# Mutating an antibody Fv against a DUF1952 domain-containing protein

Target, a DUF1952 domain-containing protein from Chloroflexota (residues carry no prefix): MFERIVRGIPLWLFREYIEQIGAEGKDDGWLHGEGWRARLTQIEDFEIGSLRVGQVRLEFEGEADSVAGAMAALEPKLMRGGG

Starting Fv (heavy chain H: and light chain L:, each numbered sequentially): VH: DVQLQESGPSLVKPSQTLSLTCSVTGDSKTKSSRSWIRKFPGNRLEYMGYVSLSRNPDYNPSLKSRISITRDTSKNQYYLDLNSVTTEDTATYYCANGISIYWGQGTLVTVSA VL: DIVLTQSPATLSVTPGNSVSLSCRASQSILIIVHWYQQKSHESPRLLIKFLNQLESGIPSRFSGSGSGTDFTLSINSVETEDFGMYFCQQLYQPPMTFGGGTKLEIK

Backbone model:
Amino acid sequence: MFERIVRGIPLWLFREYIEQIGAEGKDDGWLHGEGWRARLTQIEDFEIGSLRVGQVRLEFEGEADSVAGAMAALEPKLMRGGG
Amino acid sequence: DVQLQESGPSLVKPSQTLSLTCSVTGDSKTKSSRSWIRKFPGNRLEYMGYVSLSRNPDYNPSLKSRISITRDTSKNQYYLDLNSVTTEDTATYYCANGISIYWGQGTLVTVSA
Amino acid sequence: DIVLTQSPATLSVTPGNSVSLSCRASQSILIIVHWYQQKSHESPRLLIKFLNQLESGIPSRFSGSGSGTDFTLSINSVETEDFGMYFCQQLYQPPMTFGGGTKLEIK
Repeated sequence: MFERIVRGIPLWLFREYIEQIGAEGKDDGWLHGEGWRARLTQIEDFEIGSLRVGQVRLEFEGEADSVAGAMAALEPKLMRGGG
Repeated sequence: DVQLQESGPSLVKPSQTLSLTCSVTGDSKTKSSRSWIRKFPGNRLEYMGYVSLSRNPDYNPSLKSRISITRDTSKNQYYLDLNSVTTEDTATYYCANGISIYWGQGTLVTVSA
Repeated sequence: DIVLTQSPATLSVTPGNSVSLSCRASQSILIIVHWYQQKSHESPRLLIKFLNQLESGIPSRFSGSGSGTDFTLSINSVETEDFGMYFCQQLYQPPMTFGGGTKLEIK
């Protein structure tokens, strides 16, 4: 299990990114790739003063090499320069 | 590359259901959301909604009671149904992939008695 | 819904000159803004994603800048092929709304 909190990326777009690296949604609430699965959860916004930014919890499960590969493919997209 | 092609009637009568098909080629291995966008006379674009691979739709609230977006993965197609149309629904309808990264060529649908 | 206001509605320019097109959001959309070009009888073409990331195949004379609520598409040394409509889009909060467009035309 690997967990990461990501700010400033809407849940729908985050799901798009996970699908782009090879996942499919299933009825279990997870996005399934080859040797791995991911779950996205909208959580409480990050707030400081009047600033409010959405947060999404990313959970990865699966084989260590498969999860590492998925994370590497995802990282450029999370930096908004990916591609 | 992905290629999208809209198809369906170019003329629909008021109160009928507007039904369009988007056929997708070149992305059988690319899994992404499928969306519909329309452009009204006067160059106003409206995002209508999408359906994800997990079949979760998200519709523009302005259309929520009238719109349905569905997909058939075996045919690599997805569909727009817009109920109870009026002349104000006359627009060019585009299907798009990755929300709005790749666009189809568009199809003009006129709603007229 | 997040409203995007584009200005000016029409911009006339002599080829070779540079222009800036404005897109203002009714609330912060961070940097989650795309820019599209649409020429007559064509589908919209993605130019720039996420504020300033030039899409593959788009000339480097196009650039994007801004943050929060104020965004600019810049075209250095406009070419005749650049005339047409330009739209901004926010993808921060559904529904993903578009601006009203700016028409770039020959002066």

All structures and binding outcomes here are computed predictions, and none is measured in an assay.

## H:Ser33Thr and L:Phe50Ile

Under these two swaps, predicted binding is worse, and the starting design remains the current lead. There, H:Ser33 in CDR-H1 hydrogen-bonds to Glu16, while L:Phe50 in CDR-L2 rests against Leu13, Tyr17 and Arg80. The mutant cannot be placed reliably. Branching may crowd the first site, and losing the ring may loosen the second.

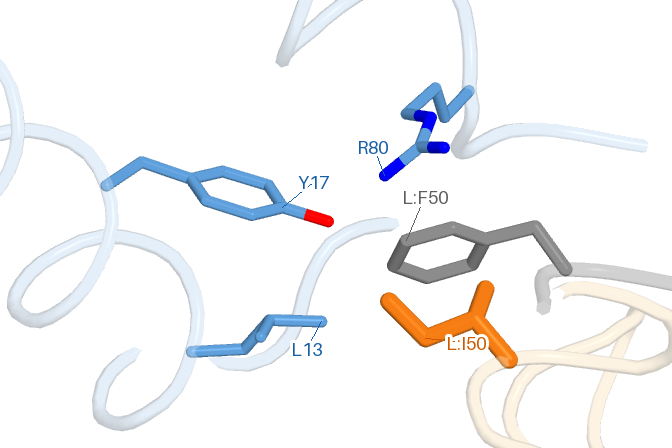
L:Phe50Ile beside Leu13, Tyr17 and Arg80, with the old side chain gray, the new one orange and target residues blue. Each close-up shows one of several predicted models, with close polar atoms joined by dashes; only those that persist from model to model count as bonds in the text.

## H:Tyr50His, L:Leu91Arg and L:Tyr92Ser

When you put these swaps into the binder, predicted affinity falls. In the current lead, L:Leu91 in CDR-L3 lies against Trp12 and hydrogen-bonds to it through its backbone, while both tyrosines only graze the target. The mutant's pose is uncertain. A charge in place of leucine may suit the greasy indole poorly.

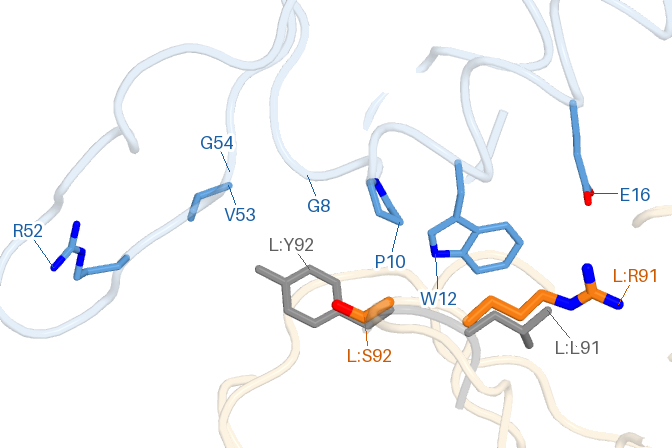
L:Leu91Arg and L:Tyr92Ser near Gly8, Pro10, Trp12 and Glu16.

## H:Ser52Gln, L:Gln53Ser and L:Leu91Arg

Once these swaps are in the sequence, affinity is expected to be lower, again without a dependable pose. H:Ser52 only brushes Glu19, but L:Gln53 lies along Arg80 and bonds to its backbone, a reach serine may lack. The recurring L:Arg91 is also suspect.

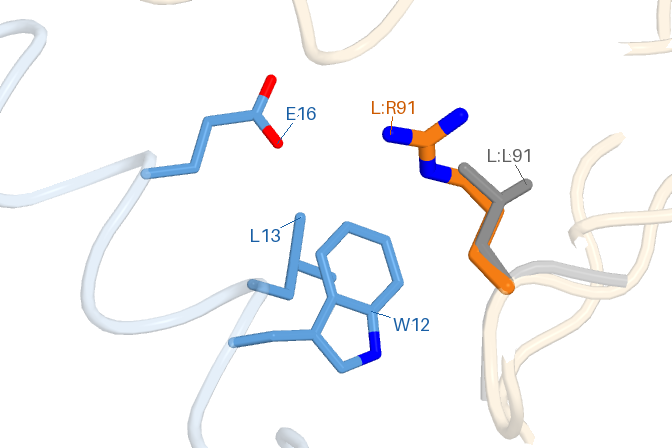
L:Leu91Arg near Trp12, Leu13 and Glu16.

## L:Leu30Tyr, L:Leu91Arg and L:Tyr92Thr

Relative to the current lead, this mutant is predicted to bind worse and has no settled placement. The swaps replace L:Leu30, which sits against Gly8 and Val53, and two CDR-L3 residues around Trp12. L:Arg91 is common to three losses, although it is never tested alone.

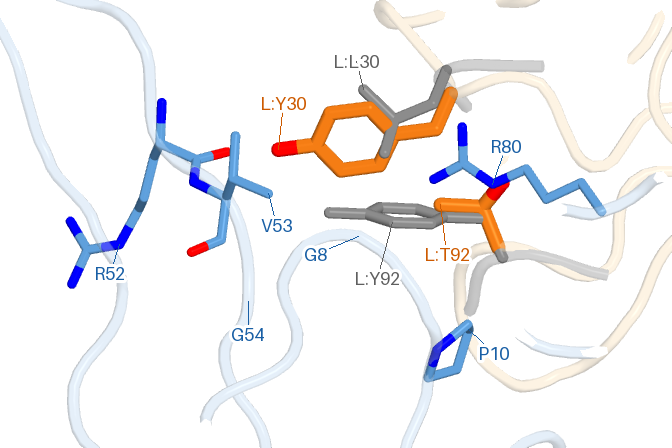
L:Leu30Tyr and L:Tyr92Thr, laid onto the earlier pose, near Gly8, Pro10 and Val53.

## H:Leu53Ile, L:Gln53Leu and L:Pro94Met

Under these swaps, predicted binding is far better, and all three carry forward in the current lead. Where H:Leu53 in CDR-H2 skims Glu19 and Ala23, isoleucine nestles against Glu19 and Gln20 and forms a backbone hydrogen bond to Glu19. L:Leu53 gives up glutamine's hydrogen bond but stays against Arg80, and L:Met94 takes over proline's contact with Trp12.

Nearby, the H:Ser54 backbone now bonds to Glu19, L:Asn52 bonds to Arg80, and L:Tyr92 settles onto Pro10. The gain seems to reflect closer seating across several loops.

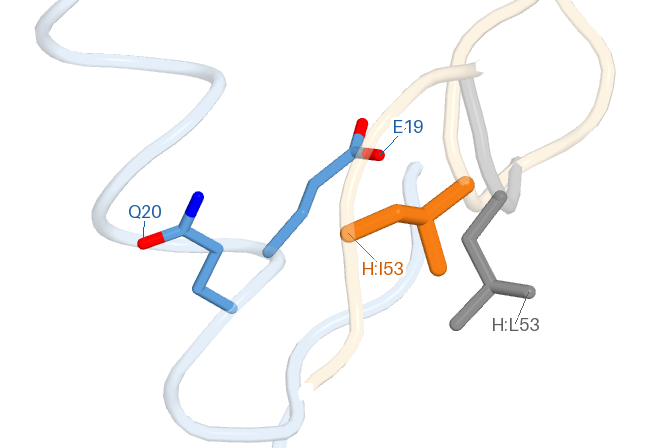
H:Leu53Ile beside Glu19 and Gln20, with the old binder laid onto the new pose.

## H:Ser33Glu, L:Leu30Tyr and L:Ile32His

When you put these swaps into the binder, predicted affinity falls sharply and the pose becomes unreliable. H:Ser33 holds Glu16 through both backbone and side chain, so glutamate here would probably face a like charge. In CDR-L1, rings also replace the aliphatic contacts of L:Leu30 with Gly8 and L:Ile32 with Pro10.

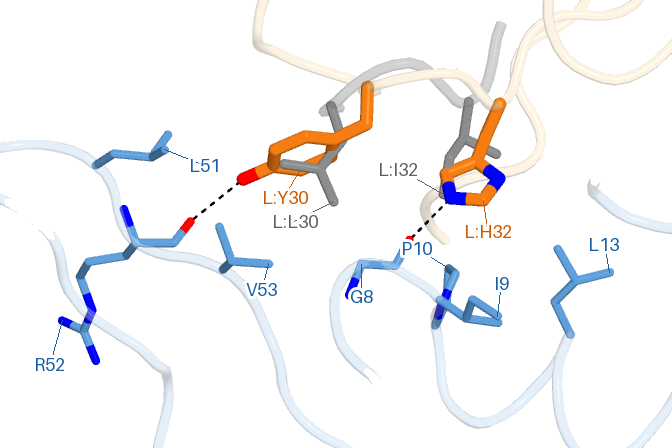
L:Leu30Tyr and L:Ile32His near Gly8, Ile9, Pro10 and Leu13.

## H:Ile53Phe, H:Ser54Phe and L:Leu53Glu

Once these swaps are in, affinity is expected to be much lower. H:Phe53 loses isoleucine's backbone bond and hardly reaches Glu19. H:Phe54 covers Glu19 and Ala23 through Gly25 but forfeits serine's hydrogen bonds to Glu19 and Gly25. L:Glu53 adds a salt bridge to Arg80, while L:Asn52 loses its bond there. The added packing and charge pairing apparently cannot repay the lost hydrogen bonds.

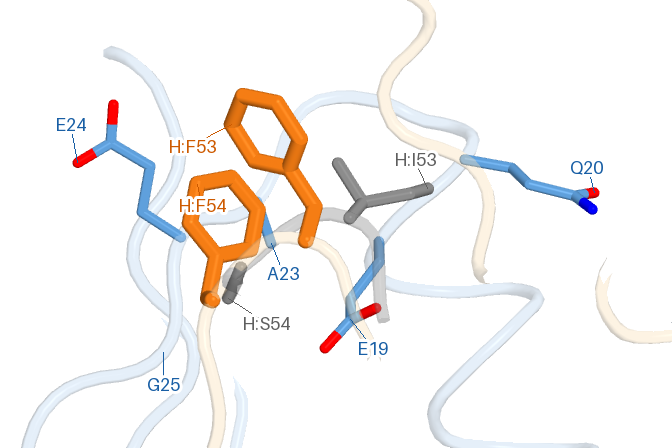
H:Ser54Phe and H:Ile53Phe near Glu19, Gln20, Ala23, Glu24 and Gly25.

## H:Lys31Pro, H:Ser33Asn and H:Ser52Gly

Relative to the current lead, this mutant is predicted to bind far worse, with no clear docking position. H:Lys31 and H:Ser52 touch the target only lightly, around Glu19. Proline and glycine could still reshape their loops, and asparagine may be too large for serine's place beside Glu16.

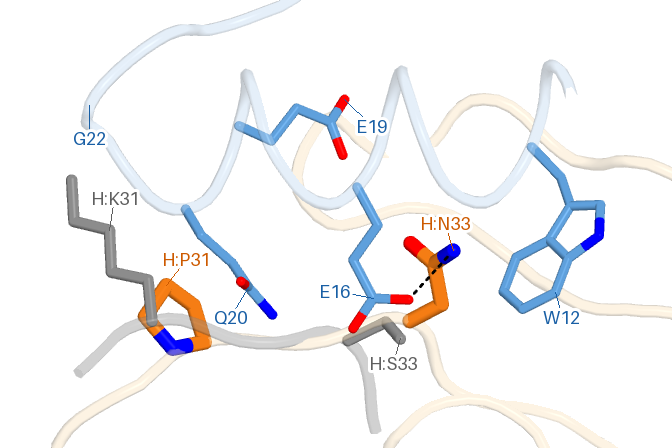
H:Ser33Asn and H:Lys31Pro near Glu16, Glu19, Gln20 and Gly22.

## H:Ser32Thr, L:Ile32Arg and L:Tyr92Phe

Under these swaps, predicted binding is far worse and the complex is poorly defined. H:Ser32 is marginal at Glu16 and Gln20, whereas L:Ile32 and L:Tyr92 both lean on Pro10. Arginine is the most drastic change, plausibly bringing charge onto a nonpolar patch.

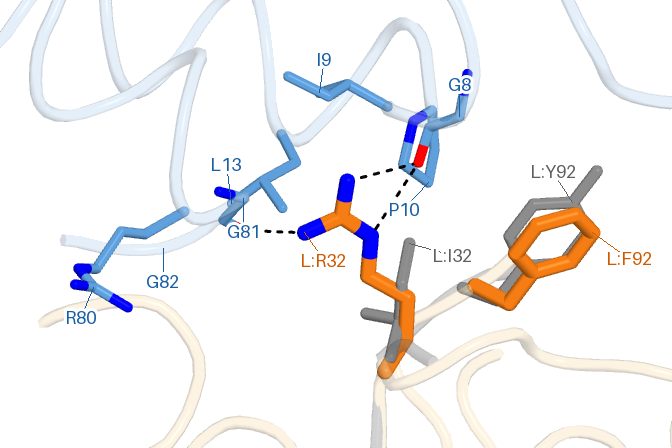
L:Ile32Arg and L:Tyr92Phe near Gly8, Pro10, Leu13 and Arg80.

## H:Tyr50Gln, L:Phe50Asp and L:Tyr92Phe

When you put these swaps into the binder, predicted affinity falls. L:Asp50 keeps phenylalanine's contact with Gly81 and bonds to the Gly82 backbone, but leaves Leu13. H:Gln50 still just grazes Trp12, and L:Phe92 stays on Pro10. The pose shifts, and H:Arg55 gains a salt bridge to Glu16. However, H:Ile53 lets go of Glu19 and Gln20, which may be the greater cost.

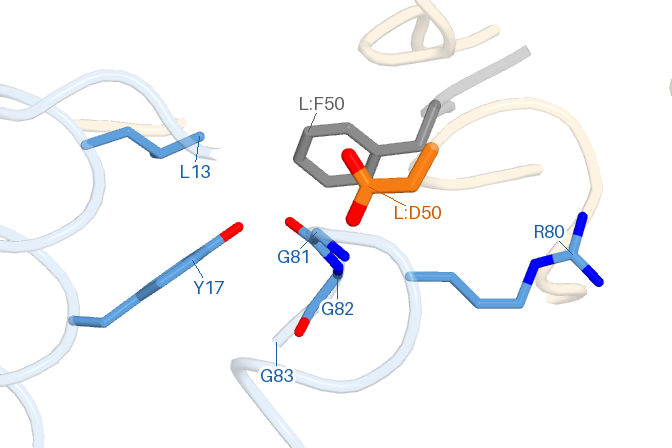
L:Phe50Asp near Leu13, Arg80, Gly81 and Gly82.

## L:Ile32Tyr and L:Val33Leu

Once this pair is in, affinity is expected to be higher, and both swaps join the current lead. Where isoleucine meets only Pro10, L:Tyr32 spreads over Gly8, Ile9, Pro10 and Leu13 and hydrogen-bonds to the Gly8 backbone. L:Phe50 comes off Leu13, and the H:Lys31 backbone gains a bond to Gln20.

A broad ring with a polar tip suits a nonpolar patch edged by exposed backbone. Tyrosine is the likelier contributor, since neither residue at L:33 keeps contact with the target, though an indirect effect is possible.

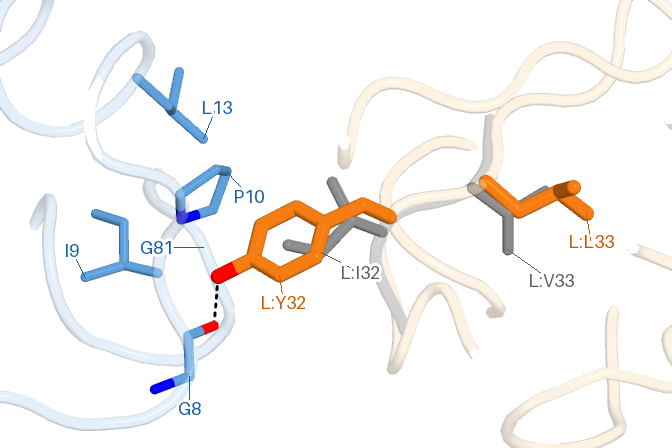
L:Ile32Tyr and L:Val33Leu with Gly8, Ile9, Pro10 and Leu13.

## H:Lys31Asn, H:Ile53Tyr and H:Ile99Thr

Relative to the current lead, this mutant is predicted to bind better, so it takes over. H:Asn31 bonds to the Glu19 backbone, replacing the lysine's backbone bond to Gln20. H:Tyr53 preserves its backbone bond and packing at Glu19 while exchanging Gln20 for Glu24. In CDR-H3, H:Thr99 touches Trp12 as isoleucine does.

H:Tyr50 also closes onto Trp12, while H:Ser32 loses a bond to Glu16 and H:Ser54 leaves Glu24. These mixed exchanges single out no cause.

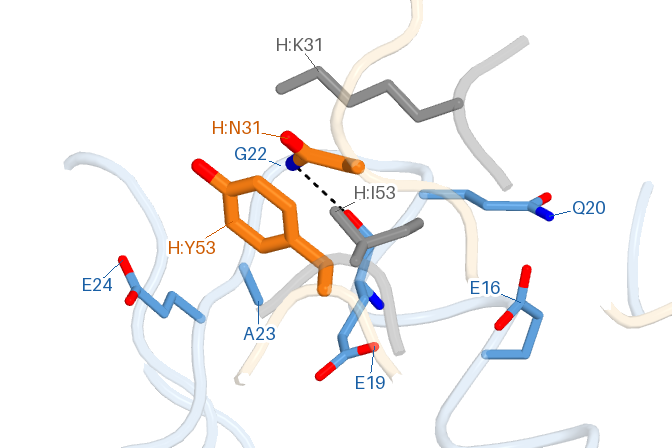
H:Ile53Tyr and H:Lys31Asn near Glu19, Gln20 and Glu24.

## H:Ser32Asn, H:Ser33Tyr and L:Asn52Trp

Under these swaps, predicted binding is far worse, and no trustworthy pose emerges. H:Ser32 contributes little direct contact, but large rings replace both H:Ser33, bonded to Glu16, and L:Asn52, bonded to Arg80. Every enlargement of H:33 so far accompanies a lost pose, suggesting little room there.

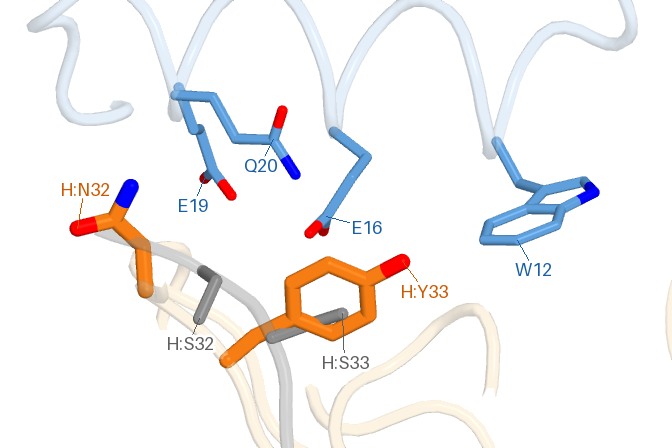
H:Ser33Tyr and H:Ser32Asn, laid onto the earlier pose, near Trp12, Glu16, Glu19 and Gln20.

## H:Ser52Phe, H:Tyr53Phe and L:Tyr92Ser

When you put these swaps into the binder, predicted affinity drops steeply. H:Phe52 presses on Arg15 and Glu19, where serine makes only slight contact. H:Phe53 keeps Glu24 but loses Glu19, as do the hydrogen bonds from H:Asn31 and the H:Ser54 backbone. The added bulk may be prying CDR-H2 away. L:Ser92 also gives up the ring's packing on Pro10, and L:Lys49 ends up near the like-charged Arg80.

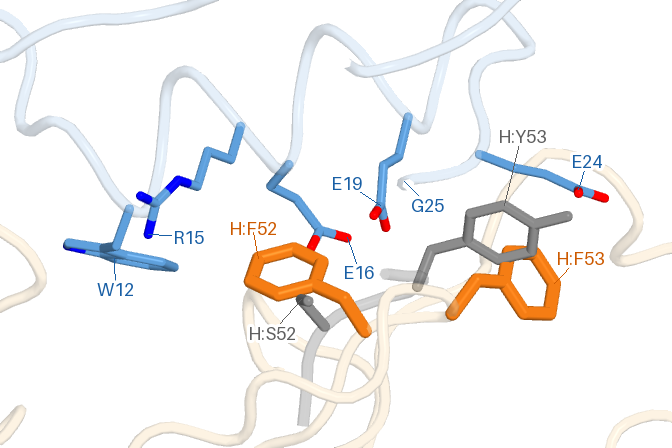
H:Tyr53Phe and H:Ser52Phe near Arg15, Glu19 and Glu24, with the old binder laid onto the new pose.

## L:Leu91Trp and L:Met94Trp

Once both tryptophans are in, affinity is expected to be much lower, and the binder has no convincing placement. Leucine and methionine both fit against Trp12, with L:Leu91 adding its backbone bond. Two rigid indoles probably overfill the space that the target's own indole needs.

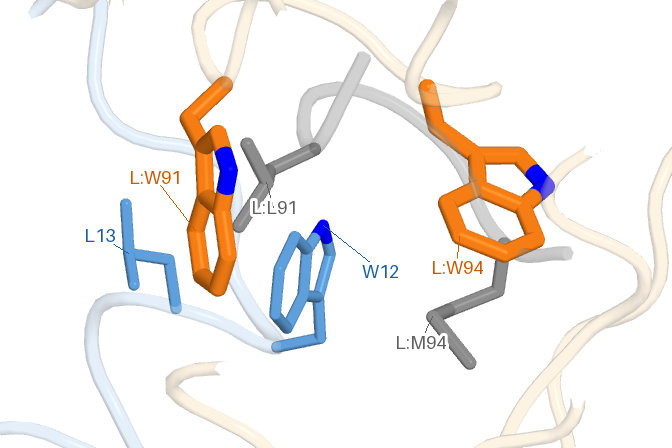
L:Leu91Trp and L:Met94Trp beside Trp12 and Leu13.

## H:Ser32Asn, H:Ser52Asn and H:Thr99Ser

Relative to the current lead, this mutant is predicted to bind far worse. H:Asn52 gains a bond to Glu19, H:Asn32 only skims Gln20, and H:Ser99 meets Leu13 instead of Trp12. The pose moves, breaking the H:Asn31 bond to Glu19, the H:Ser33 backbone bond to Glu16 and the H:Tyr50 contact with Trp12. New light-chain contacts at Val53 and Gly54 apparently do not compensate.

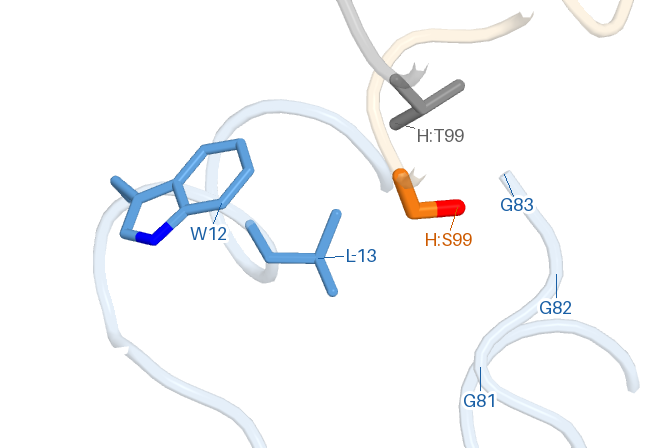
H:Thr99Ser near Trp12 and Leu13.

## H:Thr30Ser, H:Ser33Gly and L:Tyr92Phe

Under these swaps, predicted binding is better, and all three enter the current lead. H:Gly33 sheds serine's side-chain bond to Glu16 but retains the backbone one, and H:Tyr50 now bonds to Glu16 too. H:Ser30 comes just within reach of Gln20, while H:Asn31 gains packing on Glu19 and a bond to the Ala23 backbone. Smaller residues may let CDR-H1 sit closer.

L:Asn52 loses its bond to Arg80. L:Phe92 keeps tyrosine's contact with Pro10, so earlier losses that include it may stem from its companion swaps.

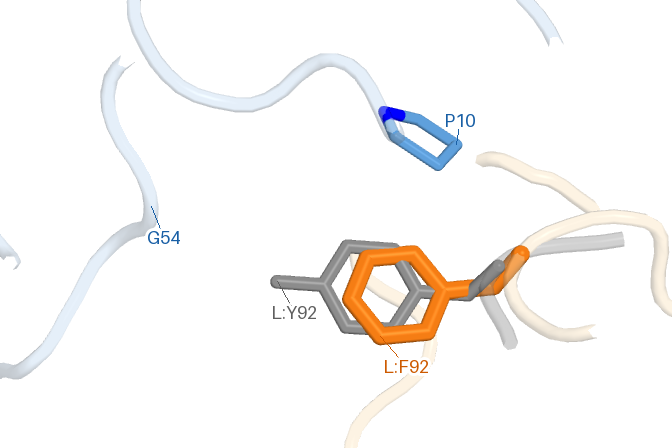
L:Tyr92Phe near Pro10 and Gly54.

## H:Ile101Asp, L:Asn52Asp and L:Leu53Gln

When you put these swaps into the binder, predicted affinity roughly holds, and the current lead stays. Neither aspartate has a lasting target contact, nor do the residues they replace. L:Gln53 trades leucine's packing on Arg80 for a bond to its backbone, seemingly an even exchange.

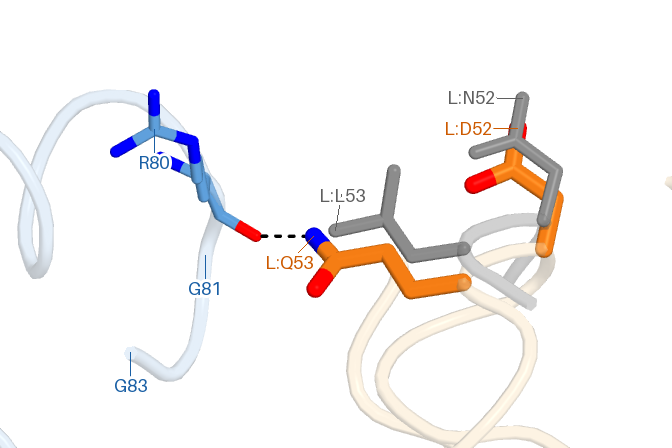
L:Leu53Gln and L:Asn52Asp near Arg80 and Gly81.

## What the target wants from a binder

The best design is the mutant that adds H:Thr30Ser, H:Ser33Gly and L:Tyr92Phe to the earlier accepted swaps. It has a confidently modelled interface and is predicted to bind far better than the start.

Final sequence: VH: DVQLQESGPSLVKPSQTLSLTCSVTGDSKSNSGRSWIRKFPGNRLEYMGYVSYSRNPDYNPSLKSRISITRDTSKNQYYLDLNSVTTEDTATYYCANGTSIYWGQGTLVTVSA VL: DIVLTQSPATLSVTPGNSVSLSCRASQSILIYLHWYQQKSHESPRLLIKFLNLLESGIPSRFSGSGSGTDFTLSINSVETEDFGMYFCQQLFQMPMTFGGGTKLEIK

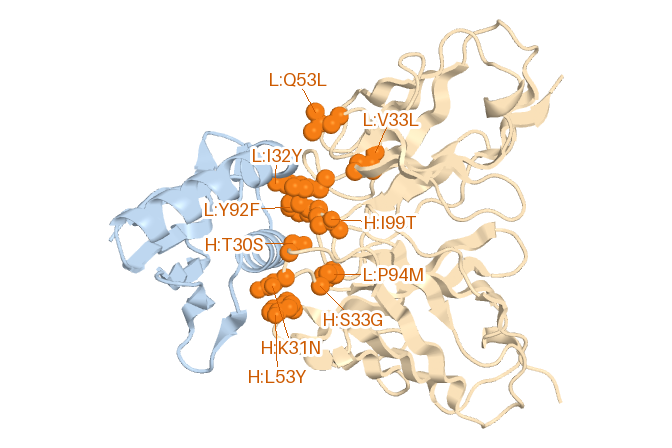
The final complex, with the target pale blue, the binder pale orange and side chains that differ from the start as orange spheres.

The predictions favor a nonpolar cradle for Trp12, built from L:Leu91, L:Met94, L:Met96 and H:Tyr50, with a backbone hydrogen bond from L:91. Next to it, they favor aromatic cover for the loop from Gly8 to Pro10. L:Phe92 rests on Pro10, while L:Tyr32 spans the loop and Leu13 and bonds to the backbones of Gly8, Gly81 and Gly82. Arg80 appears to accept either leucine or glutamine at L:53.

Along the acidic helix, they favor neutral hydrogen-bonding groups at close range. H:Ser32, the H:Gly33 backbone and H:Tyr50 hold Glu16. H:Asn31, H:Tyr53 and H:Ser54 surround Glu19 and reach toward the adjoining strand.

They disfavor mutants with anything larger than serine at H:33, phenylalanine at H:52 to H:54, arginine at L:32 or L:91, or paired tryptophans in CDR-L3. Because every mutant combines swaps, these individual preferences remain inferences. Neither a new salt bridge nor extra packing improves predicted binding in the mutants that lose hydrogen bonds to Glu19.